The target is a GYD domain-containing protein from a Verrucomicrobiota bacterium: MPTFIMLTKIAPSFTRELLTVEELGREIGVRVRAHCPSVKWTAHYAILGPYDFMDIFEAKDQAEASEVALITSTVGGATTETWGGLPYEKFVEVAKDAAKP

The starting binder is a nanobody, numbered sequentially along its chain: QVKLEESGGGLVQAGGSLRLSCAASGSSISSYDMGWFRQAPGKEREFVADISPKGDETYYADSVKGRFTIYRDNYKNTVYLQMNSLKPEDTAVYYCNAFGSTTRMEYWGQGTQVTVSS

Structure prediction before any mutation:
Amino acid sequence: MPTFIMLTKIAPSFTRELLTVEELGREIGVRVRAHCPSVKWTAHYAILGPYDFMDIFEAKDQAEASEVALITSTVGGATTETWGGLPYEKFVEVAKDAAKP
Amino acid sequence: QVKLEESGGGLVQAGGSLRLSCAASGSSISSYDMGWFRQAPGKEREFVADISPKGDETYYADSVKGRFTIYRDNYKNTVYLQMNSLKPEDTAVYYCNAFGSTTRMEYWGQGTQVTVSS
């Protein structure tokens, strides 16, 4: 399955109490399981910098990945930026093919 | 880390009842959201029911509301699905699922077949 990297920025007006953060994370997880049953989470980090969280997940296709992002922004009161990821070894194969006459 | 084993499936007439069980081993389920999913032949897996770690919040797919009840016994490390007023469209393989919201780790059982005859 294709891999996606999602960066999440929580709105400035959002309360940062620990229980609220855990509850939002649970709500996102429950909704993703209900609506996006093919999704596999492979990394979940709170991060330093302009974004607050980074998630890496596998999804069936771009439509399913888009639904994960929409659930996250809706439940979390957040904005997201989602990237498609290609394993580096696969990228090298593509680059070698592209260099062929 | 968590192993899930479903049981209680079988053949039942429409209007009948079944209770599915999902026994967990390897680790306690007390910190996991537990769920049931089902997959009919030729269809995608669909959500059926979810129960919070403490058991105080439940959520159901619209197609099963009022007929199915999810509950858990953390002491027995087991989650259940009581299925009443069964319909032929409930025929599917039913899967137990455990989800750790802080780790986002998922575990799935092998599934149990439920067949509802008209």
């Amino acid at each position: 399955m294709p891999t996606f990297i999602m960066l999440t920025k929580i709105a400035p007006s959002f309360t940062r109490e620990l229980l609220t953060v855990e509850e939002l994370g649970r709500e996102i997880g429950v909704r993703v399981r209900a609506h996006c049953p093919s999704v596999k989470w492979t990394a979940h980090y709170a991060i330093l910098g302009p974004y607050d969280f980074m998630d890496i997940f596998e999804a069936k296709d771009q439509a399913e990945a888009s639904e994960v992002a929409l659930i996250t922004s809706t439940v979390g009161g957040a904005t997201t930026e989602t990237w498609g990821g290609l394993p580096y070894e696969k990228f090298v194969e593509v680059a070698k093919d592209a260099a062929k006459p | 880390q968590v192993k899930l084993e479903e049981s209680g499936g079988g053949l039942v007439q429409a209007g009948g009842s079944l209770r599915l069980s999902c026994a967990a081993s390897g680790s306690s389920i007390s910190s996991y959201d537990m769920g049931w999913f089902r997959q009919a032949p030729g269809k995608e897996r669909e959500f059926v029911a979810d129960i919070s770690p403490k058991g105080d919040e439940t959520y159901y797919a619209d197609s099963v509301k009022g007929r199915f009840t999810i509950y858990r016994d953390n002491y027995k490390n087991t989650v259940y699905l009581q299925m009443n007023s069964l319909k032929p469209e409930d025929t599917a393989v039913y899967y137990c699922n455990a989800f750790g919201s802080t780790t986002r780790m998922e575990y799935w059982g092998q599934g149990t077949q439920v067949t509802v005859s008209s």

All structures here are modeled rather than measured, so every effect on binding should be read as a prediction.

## Variant 1: positions 33 and 97

Changing aspartate 33 to glycine in CDR1 and asparagine 97 to aspartate in CDR3 makes the nanobody far less likely to bind, by the model. In the template, the best design so far, Asp33 forms a salt bridge with target Arg26, and Asn97 hydrogen-bonds to target Arg33. The variant has no reliable placement. Glycine cannot supply the bridge, but either edit could be responsible.

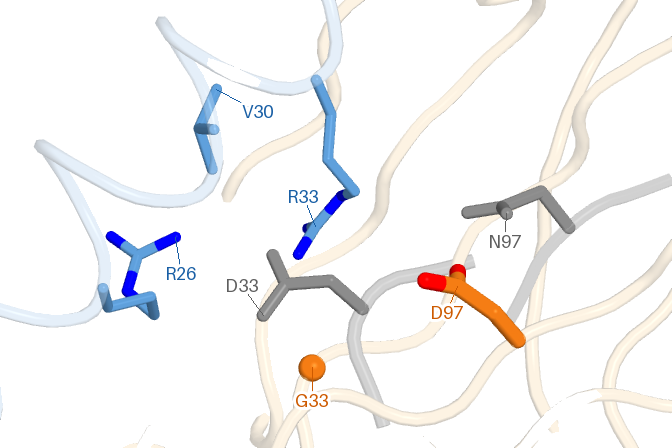
Aspartate 33 to glycine and asparagine 97 to aspartate near target Arg26 and Arg33, with old side chains gray, new ones orange and target residues blue. Dashes in these pictures mark polar contacts in a single prediction; the text follows the consensus of the predictions, so the two can differ.

## Variant 2: positions 99 and 102

Phenylalanine 99 to glutamine and threonine 102 to asparagine, both in CDR3, are together expected to reduce affinity. The phenyl ring lies against target Gly29, Arg33 and Trp41, whereas glutamine keeps only Arg33. Asn102 merely grazes the target, and binder Glu106 loses its salt bridge to Arg33. Reduced nonpolar coverage is a plausible cause.

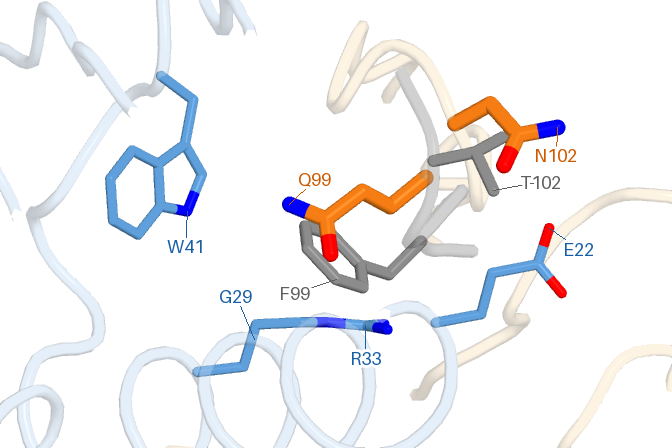
Phenylalanine 99 to glutamine and threonine 102 to asparagine, with target Glu22, Gly29, Arg33 and Trp41.

## Variant 3: positions 52 and 57

In CDR2, serine 52 to glutamine and glutamate 57 to tryptophan have a strongly negative predicted effect. Ser52 only brushes target Arg26, but Glu57 pairs with its charge. No dependable complex emerges, perhaps because losing that pair outweighs any relief of repulsion between Glu57 and target Glu23.

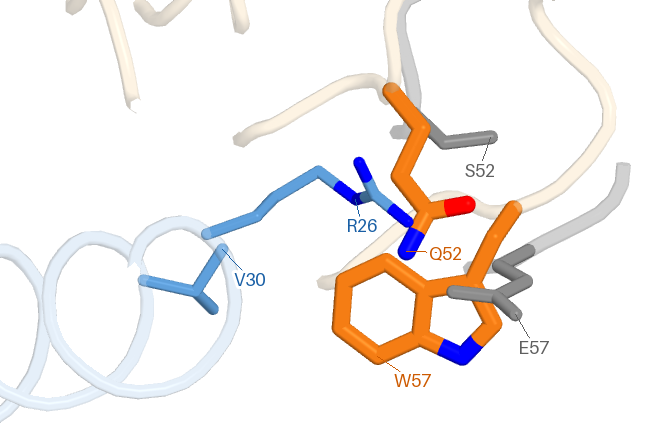
Serine 52 to glutamine and glutamate 57 to tryptophan, with target Arg26 and Val30.

## Variant 4: positions 33 and 99

The variant with aspartate 33 to leucine and phenylalanine 99 to serine is far inferior by the score. Leucine cannot balance the charge of target Arg26, and serine is too small to span target Gly29, Arg33 and Trp41. The model cannot settle on a binding mode, and the two losses cannot be separated.

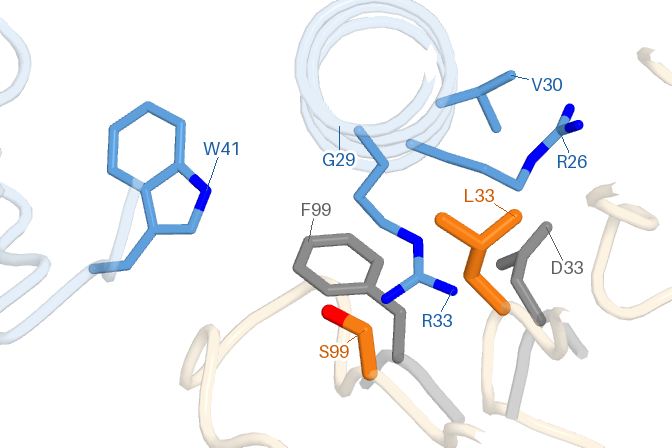
Aspartate 33 to leucine and phenylalanine 99 to serine, with target Arg26, Gly29, Arg33 and Trp41.

## Variant 5: position 104

Arginine 104 to glutamine, in CDR3, is predicted to destabilize the complex. Both side chains rest on Trp41 and His44 in the target's strands, but only arginine forms a salt bridge with target Asp55. The likely cost is giving up that bridge with nothing in exchange.

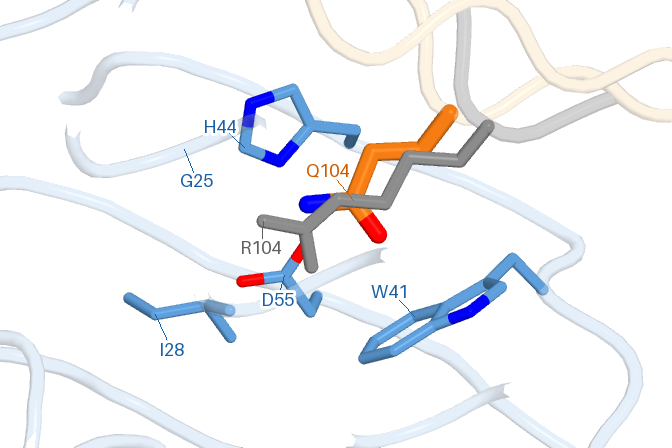
Arginine 104 to glutamine, with target Trp41, His44 and Asp55.

## Variant 6: positions 52 and 99

With serine 52 to arginine and phenylalanine 99 to tryptophan, binding is less likely, by the model. Arg52 brings a positive charge close to target Arg26. Trp99 keeps target Gly29 and Arg33 but trades Trp41 for Arg26, while binder Glu57 and Glu106 lose their salt bridges. Repulsion and the bulkier ring may both contribute.

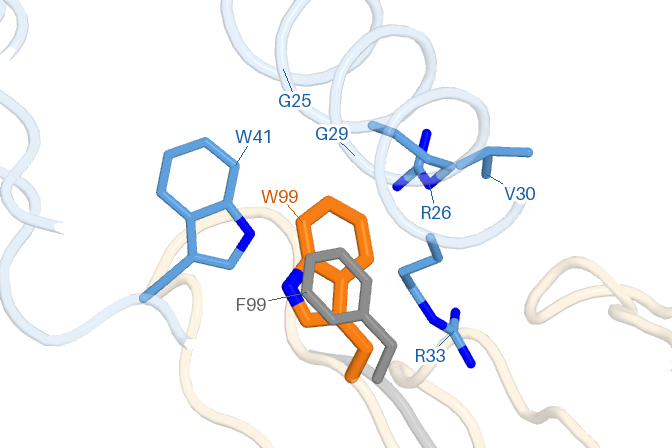
Phenylalanine 99 to tryptophan, with target Arg26, Gly29, Arg33 and Trp41.

## Variant 7: positions 99 and 104

Phenylalanine 99 to leucine, combined with arginine 104 to histidine, is expected to reduce affinity sharply. Both original residues touch target Trp41, and the variant's position on the target is uncertain. Leucine lacks the flat ring, and histidine, shorter and mostly neutral, is a poor substitute opposite target Asp55, so CDR3 may lose two supports at once.

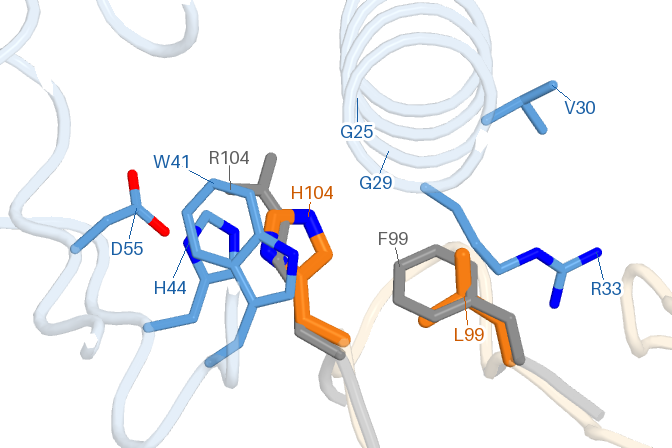
Phenylalanine 99 to leucine and arginine 104 to histidine, with target Gly29, Arg33, Trp41, His44 and Asp55.

## Variant 8: positions 33 and 104

The predicted effect of aspartate 33 to asparagine with arginine 104 to histidine is strongly negative. The edits remove or largely remove the charges that pair with target Arg26 and Asp55. No trustworthy arrangement is found, possibly because two separate salt bridges go together.

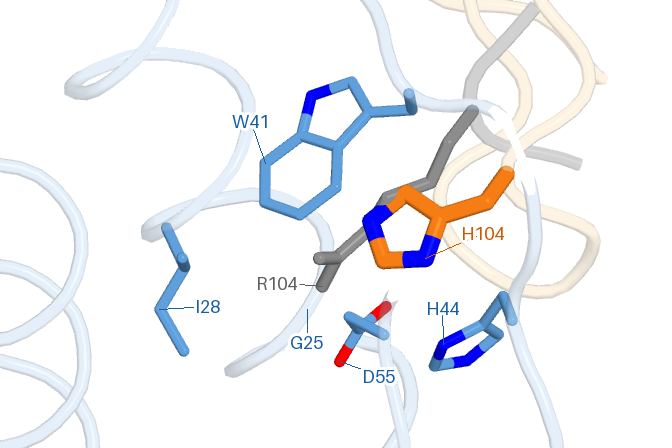
Arginine 104 to histidine, with target Trp41, His44 and Asp55.

## Variant 9: position 50

Aspartate 50 to tryptophan, in CDR2, gives a variant that is inferior by the score. The salt bridge to target Arg33 gives way to contact with target Val30, which binder Asp33 now also touches. Charge pairing appears to be worth more here than added nonpolar surface.

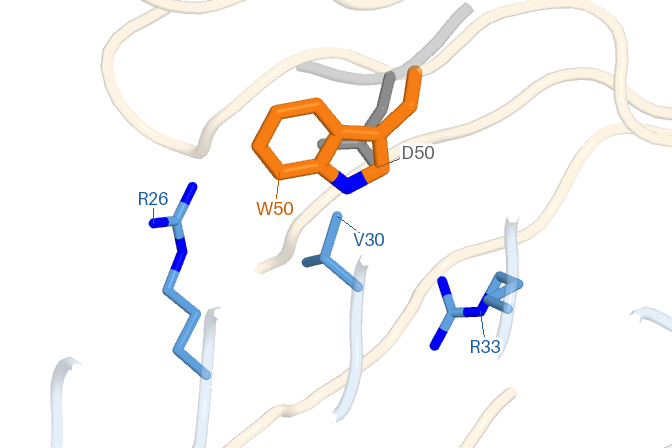
Aspartate 50 to tryptophan, with target Arg26, Val30 and Arg33.

## Variant 10: positions 52 and 106

Serine 52 to glycine and glutamate 106 to isoleucine are predicted to destabilize the complex. Ser52 makes little contact, while Glu106 in CDR3 forms a salt bridge with target Arg33. Isoleucine offers no polar group in its place, and glycine may loosen CDR2, but without a credible modeled complex the cause stays open.

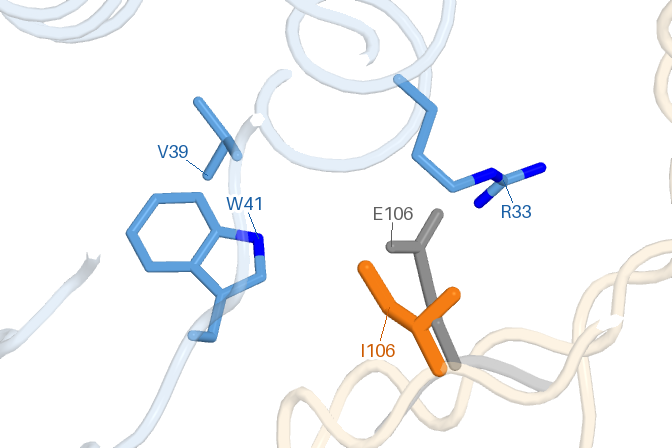
Glutamate 106 to isoleucine, with target Arg33, Val39 and Trp41.

## Variant 11: position 97

On its own, asparagine 97 to tryptophan leaves the nanobody much less likely to bind, by the model. The small amide hydrogen-bonds to target Arg33, and the variant cannot be placed with confidence. An indole probably both forfeits that bond and crowds the space around the arginine.

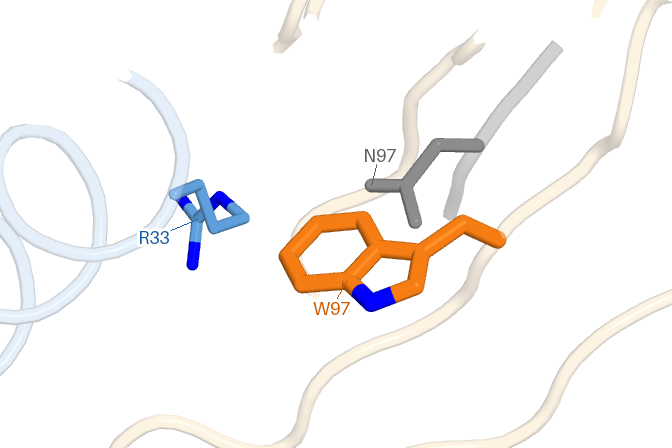
Asparagine 97 to tryptophan, with target Arg33.

## Variant 12: position 52

Serine 52 to phenylalanine has a negative predicted effect. Where serine scarcely reaches the target, the ring meets Arg26 and Val30, but the salt bridges from binder Glu57 to Arg26 and binder Glu106 to Arg33 disappear. The added bulk seems to disturb better interactions than it creates.

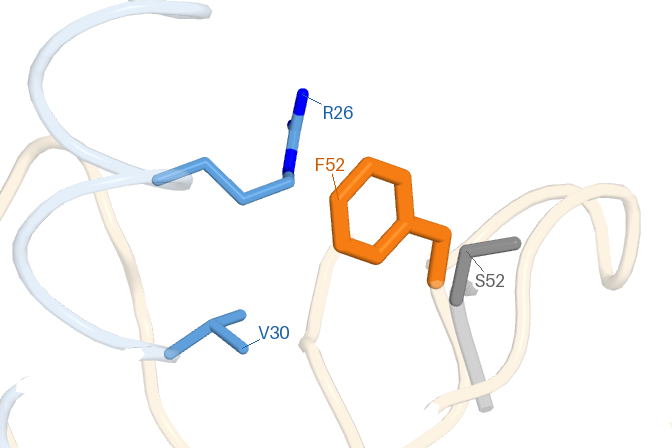
Serine 52 to phenylalanine, with target Arg26 and Val30.

## Variant 13: positions 35 and 101

Glycine 35 to asparagine in CDR1 and serine 101 to arginine in CDR3 are expected to reduce affinity. Asn35 gains a hydrogen bond to target Arg33, and binder Asp33 gains a salt bridge to it, but binder Asn97 and Glu106 lose their bonds to that arginine. Arg101 lies against target Arg26, as serine did, now with a like charge. Repulsion may therefore tip an otherwise mixed exchange.

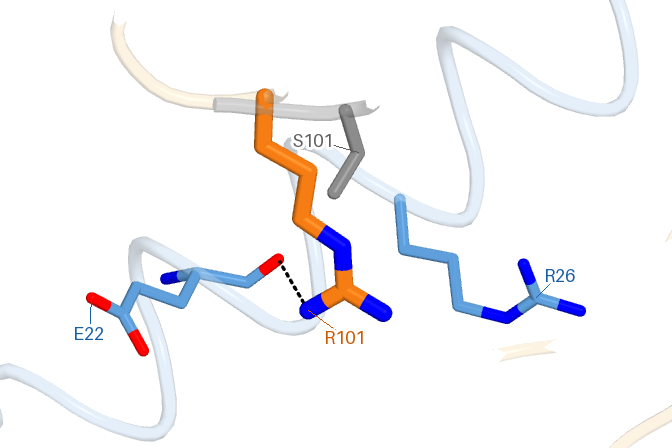
Serine 101 to arginine, with target Glu22 and Arg26.

## Variant 14: positions 33 and 102

By the score, aspartate 33 to asparagine with threonine 102 to isoleucine is inferior to the template. Ile102 gains contact with target Glu22 and a backbone hydrogen bond with target His44. Asn33, however, loses the bridge to target Arg26 and only skims the helix, and binder Glu106 parts from target Arg33. Since asparagine nearly matches aspartate in shape, the missing charge is the likelier cause.

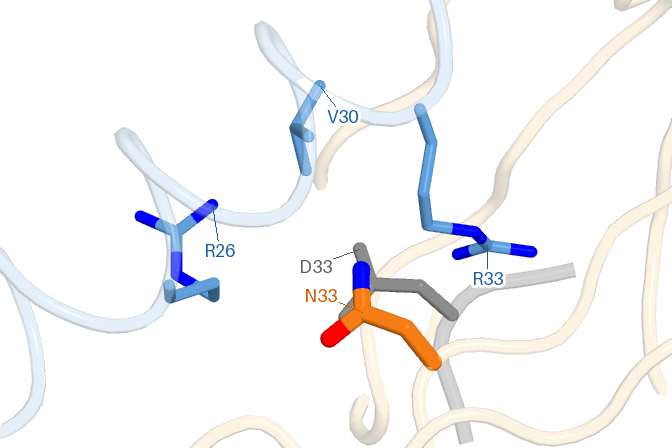
Aspartate 33 to asparagine, with target Arg26, Val30 and Arg33.

## Variant 15: position 104

Arginine 104 to tyrosine is predicted to stabilize the complex. Tyrosine gives up the bridge to target Asp55 but keeps Trp41 and His44, lies against Gly25 and Gly29 in the target helix, and hydrogen-bonds to the Gly25 backbone. Binder Phe99 no longer touches Trp41.

Glycines leave a helix backbone exposed, which suits a flat ring tipped with a hydroxyl. This probably repays the lost bridge in a way that glutamine does not. The variant becomes the template.

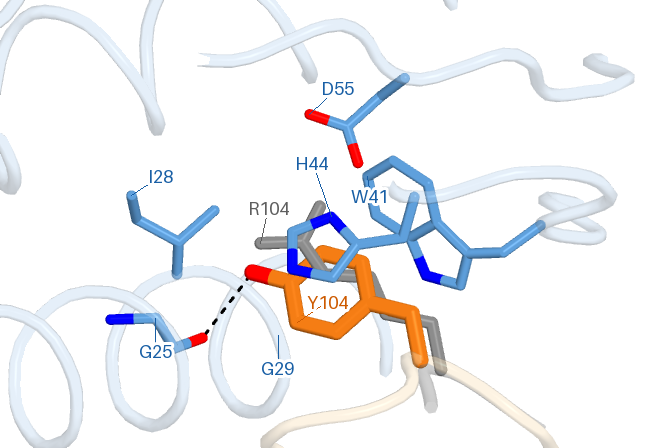
Arginine 104 to tyrosine, with target Gly25, Gly29, Trp41, His44 and Asp55.

## Variant 16: positions 59 and 102

Tyrosine 59 to glutamate in CDR2, together with threonine 102 to leucine, has a positive predicted effect. Glu59 abandons tyrosine's contact with target Val30, which binder Asp33 picks up. Leu102 rests on target Glu22, as threonine does in the current template. Binder Tyr104 adds a hydrogen bond to the target Gly29 backbone, while binder Glu106 loses its bridge to target Arg33.

The gain may come from a slight resettling of the interface, since neither edited residue finds a new partner. Both edits are carried forward.

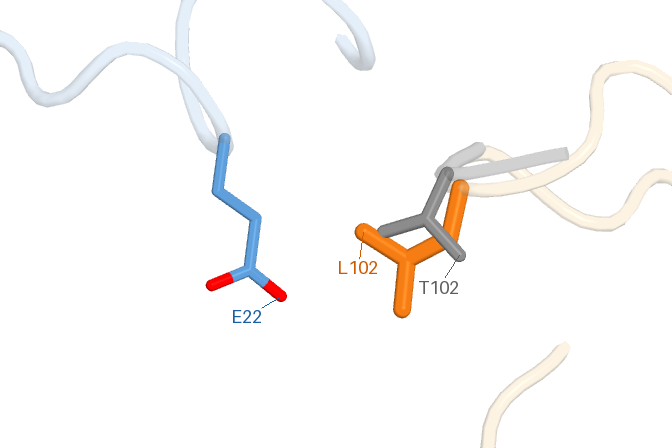
Threonine 102 to leucine, with target Glu22.

## Variant 17: positions 105 and 106

Methionine 105 to lysine and glutamate 106 to glutamine, both in CDR3, are expected to enhance affinity. Neither residue at 105 makes lasting contact with the target. Glu106 by now only grazes target Arg33 and Val39, whereas Gln106 hydrogen-bonds to the Val39 backbone in a target loop.

An amide can donate a hydrogen bond where a carboxylate cannot, which may explain the gain, although a role for lysine is not excluded. Both edits join the template.

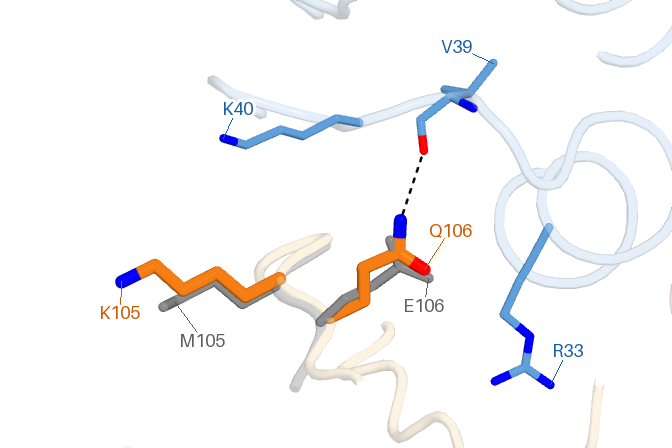
Methionine 105 to lysine and glutamate 106 to glutamine, with target Arg33, Val39 and Lys40.

## Variant 18: positions 33 and 52

Aspartate 33 to glutamate and serine 52 to tryptophan are predicted to destabilize the complex greatly. The longer acid switches its salt bridge from target Arg26 to Arg33, losing the contact with Val30 and a backbone hydrogen bond. Trp52 presses against Arg26, which also loses its bridge to binder Glu57.

Binder Phe37 and Phe99 pull away from target Pro37 and Val30, respectively. Stripping Arg26 of both acidic partners is probably costly, whichever edit drives it.

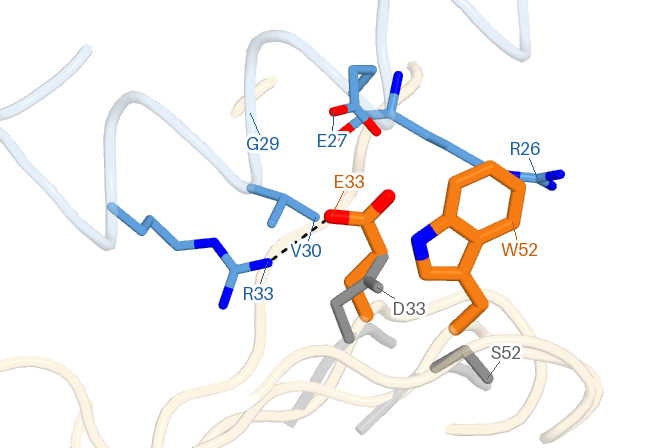
Aspartate 33 to glutamate and serine 52 to tryptophan, with target Arg26, Val30 and Arg33.

## Variant 19: positions 33 and 99

Pairing aspartate 33 to glycine with phenylalanine 99 to leucine makes binding far less likely, by the model. In the template, Asp33 engages target Arg26, Val30 and Arg33, and Phe99 covers target Gly29, Val30 and Arg33. The variant yields no convincing complex, suggesting that the earlier gains cannot make up for weakening both contacts with the helix.

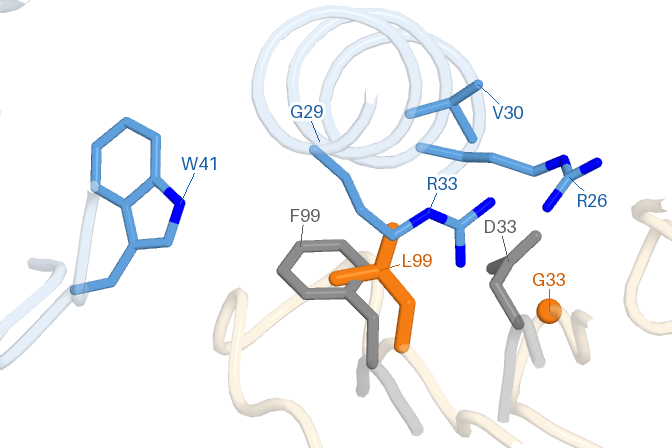
Aspartate 33 to glycine and phenylalanine 99 to leucine, with target Arg26, Gly29, Val30 and Arg33.

## The resulting design

The best design overall is variant 17, which carries Glu59, Leu102, Tyr104, Lys105 and Gln106. It is far superior to the starting nanobody by the score, and its interface is modeled with confidence.

Its sequence is: QVKLEESGGGLVQAGGSLRLSCAASGSSISSYDMGWFRQAPGKEREFVADISPKGDETEYADSVKGRFTIYRDNYKNTVYLQMNSLKPEDTAVYYCNAFGSLTYKQYWGQGTQVTVSS

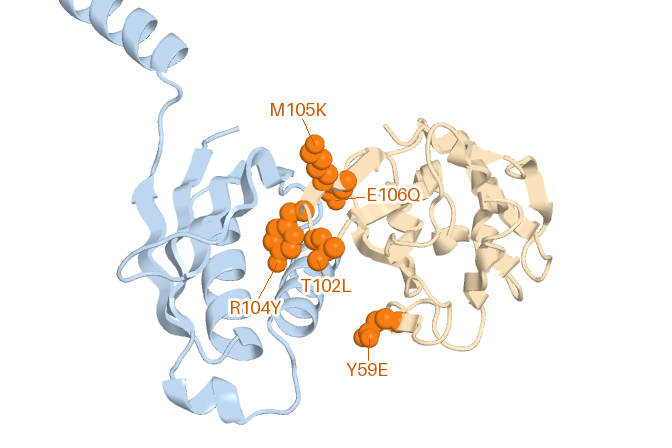
The whole final complex, with the target pale blue, the binder pale orange and the side chains that differ from the start as orange spheres.

## What the target wants

The predictions favor acidic and small polar partners for two arginines on the target helix. Binder Asp33 and Glu57 pair with Arg26, while binder Asp50 and Asn97 hold Arg33. Single edits support keeping Asp50 and Asn97; the case for Asp33 and Glu57 rests on combined edits.

Aromatic rings suit the glycine-bearing face of that helix. Binder Phe99, also changed only in combination, covers target Gly29, Val30 and Arg33. Tyrosine at binder position 104 is the one isolated predicted gain, linking the target's Gly25 and Gly29 backbone to Trp41 and His44. At the edges, the favored design has Leu102 against target Glu22 and Gln106 bonded to target Val39. Its unedited framework adds Phe37 on target Arg33 and Pro37, Phe47 on target Ala34, and Glu44 paired with target Lys60.

The predictions argue against bulky side chains at binder positions 50, 52 and 97, positive charges beside target Arg26, and changes to the charge or length of binder Asp33. They favor giving up a salt bridge only when the interface gains something in return, such as close packing with hydrogen bonds to the target backbone.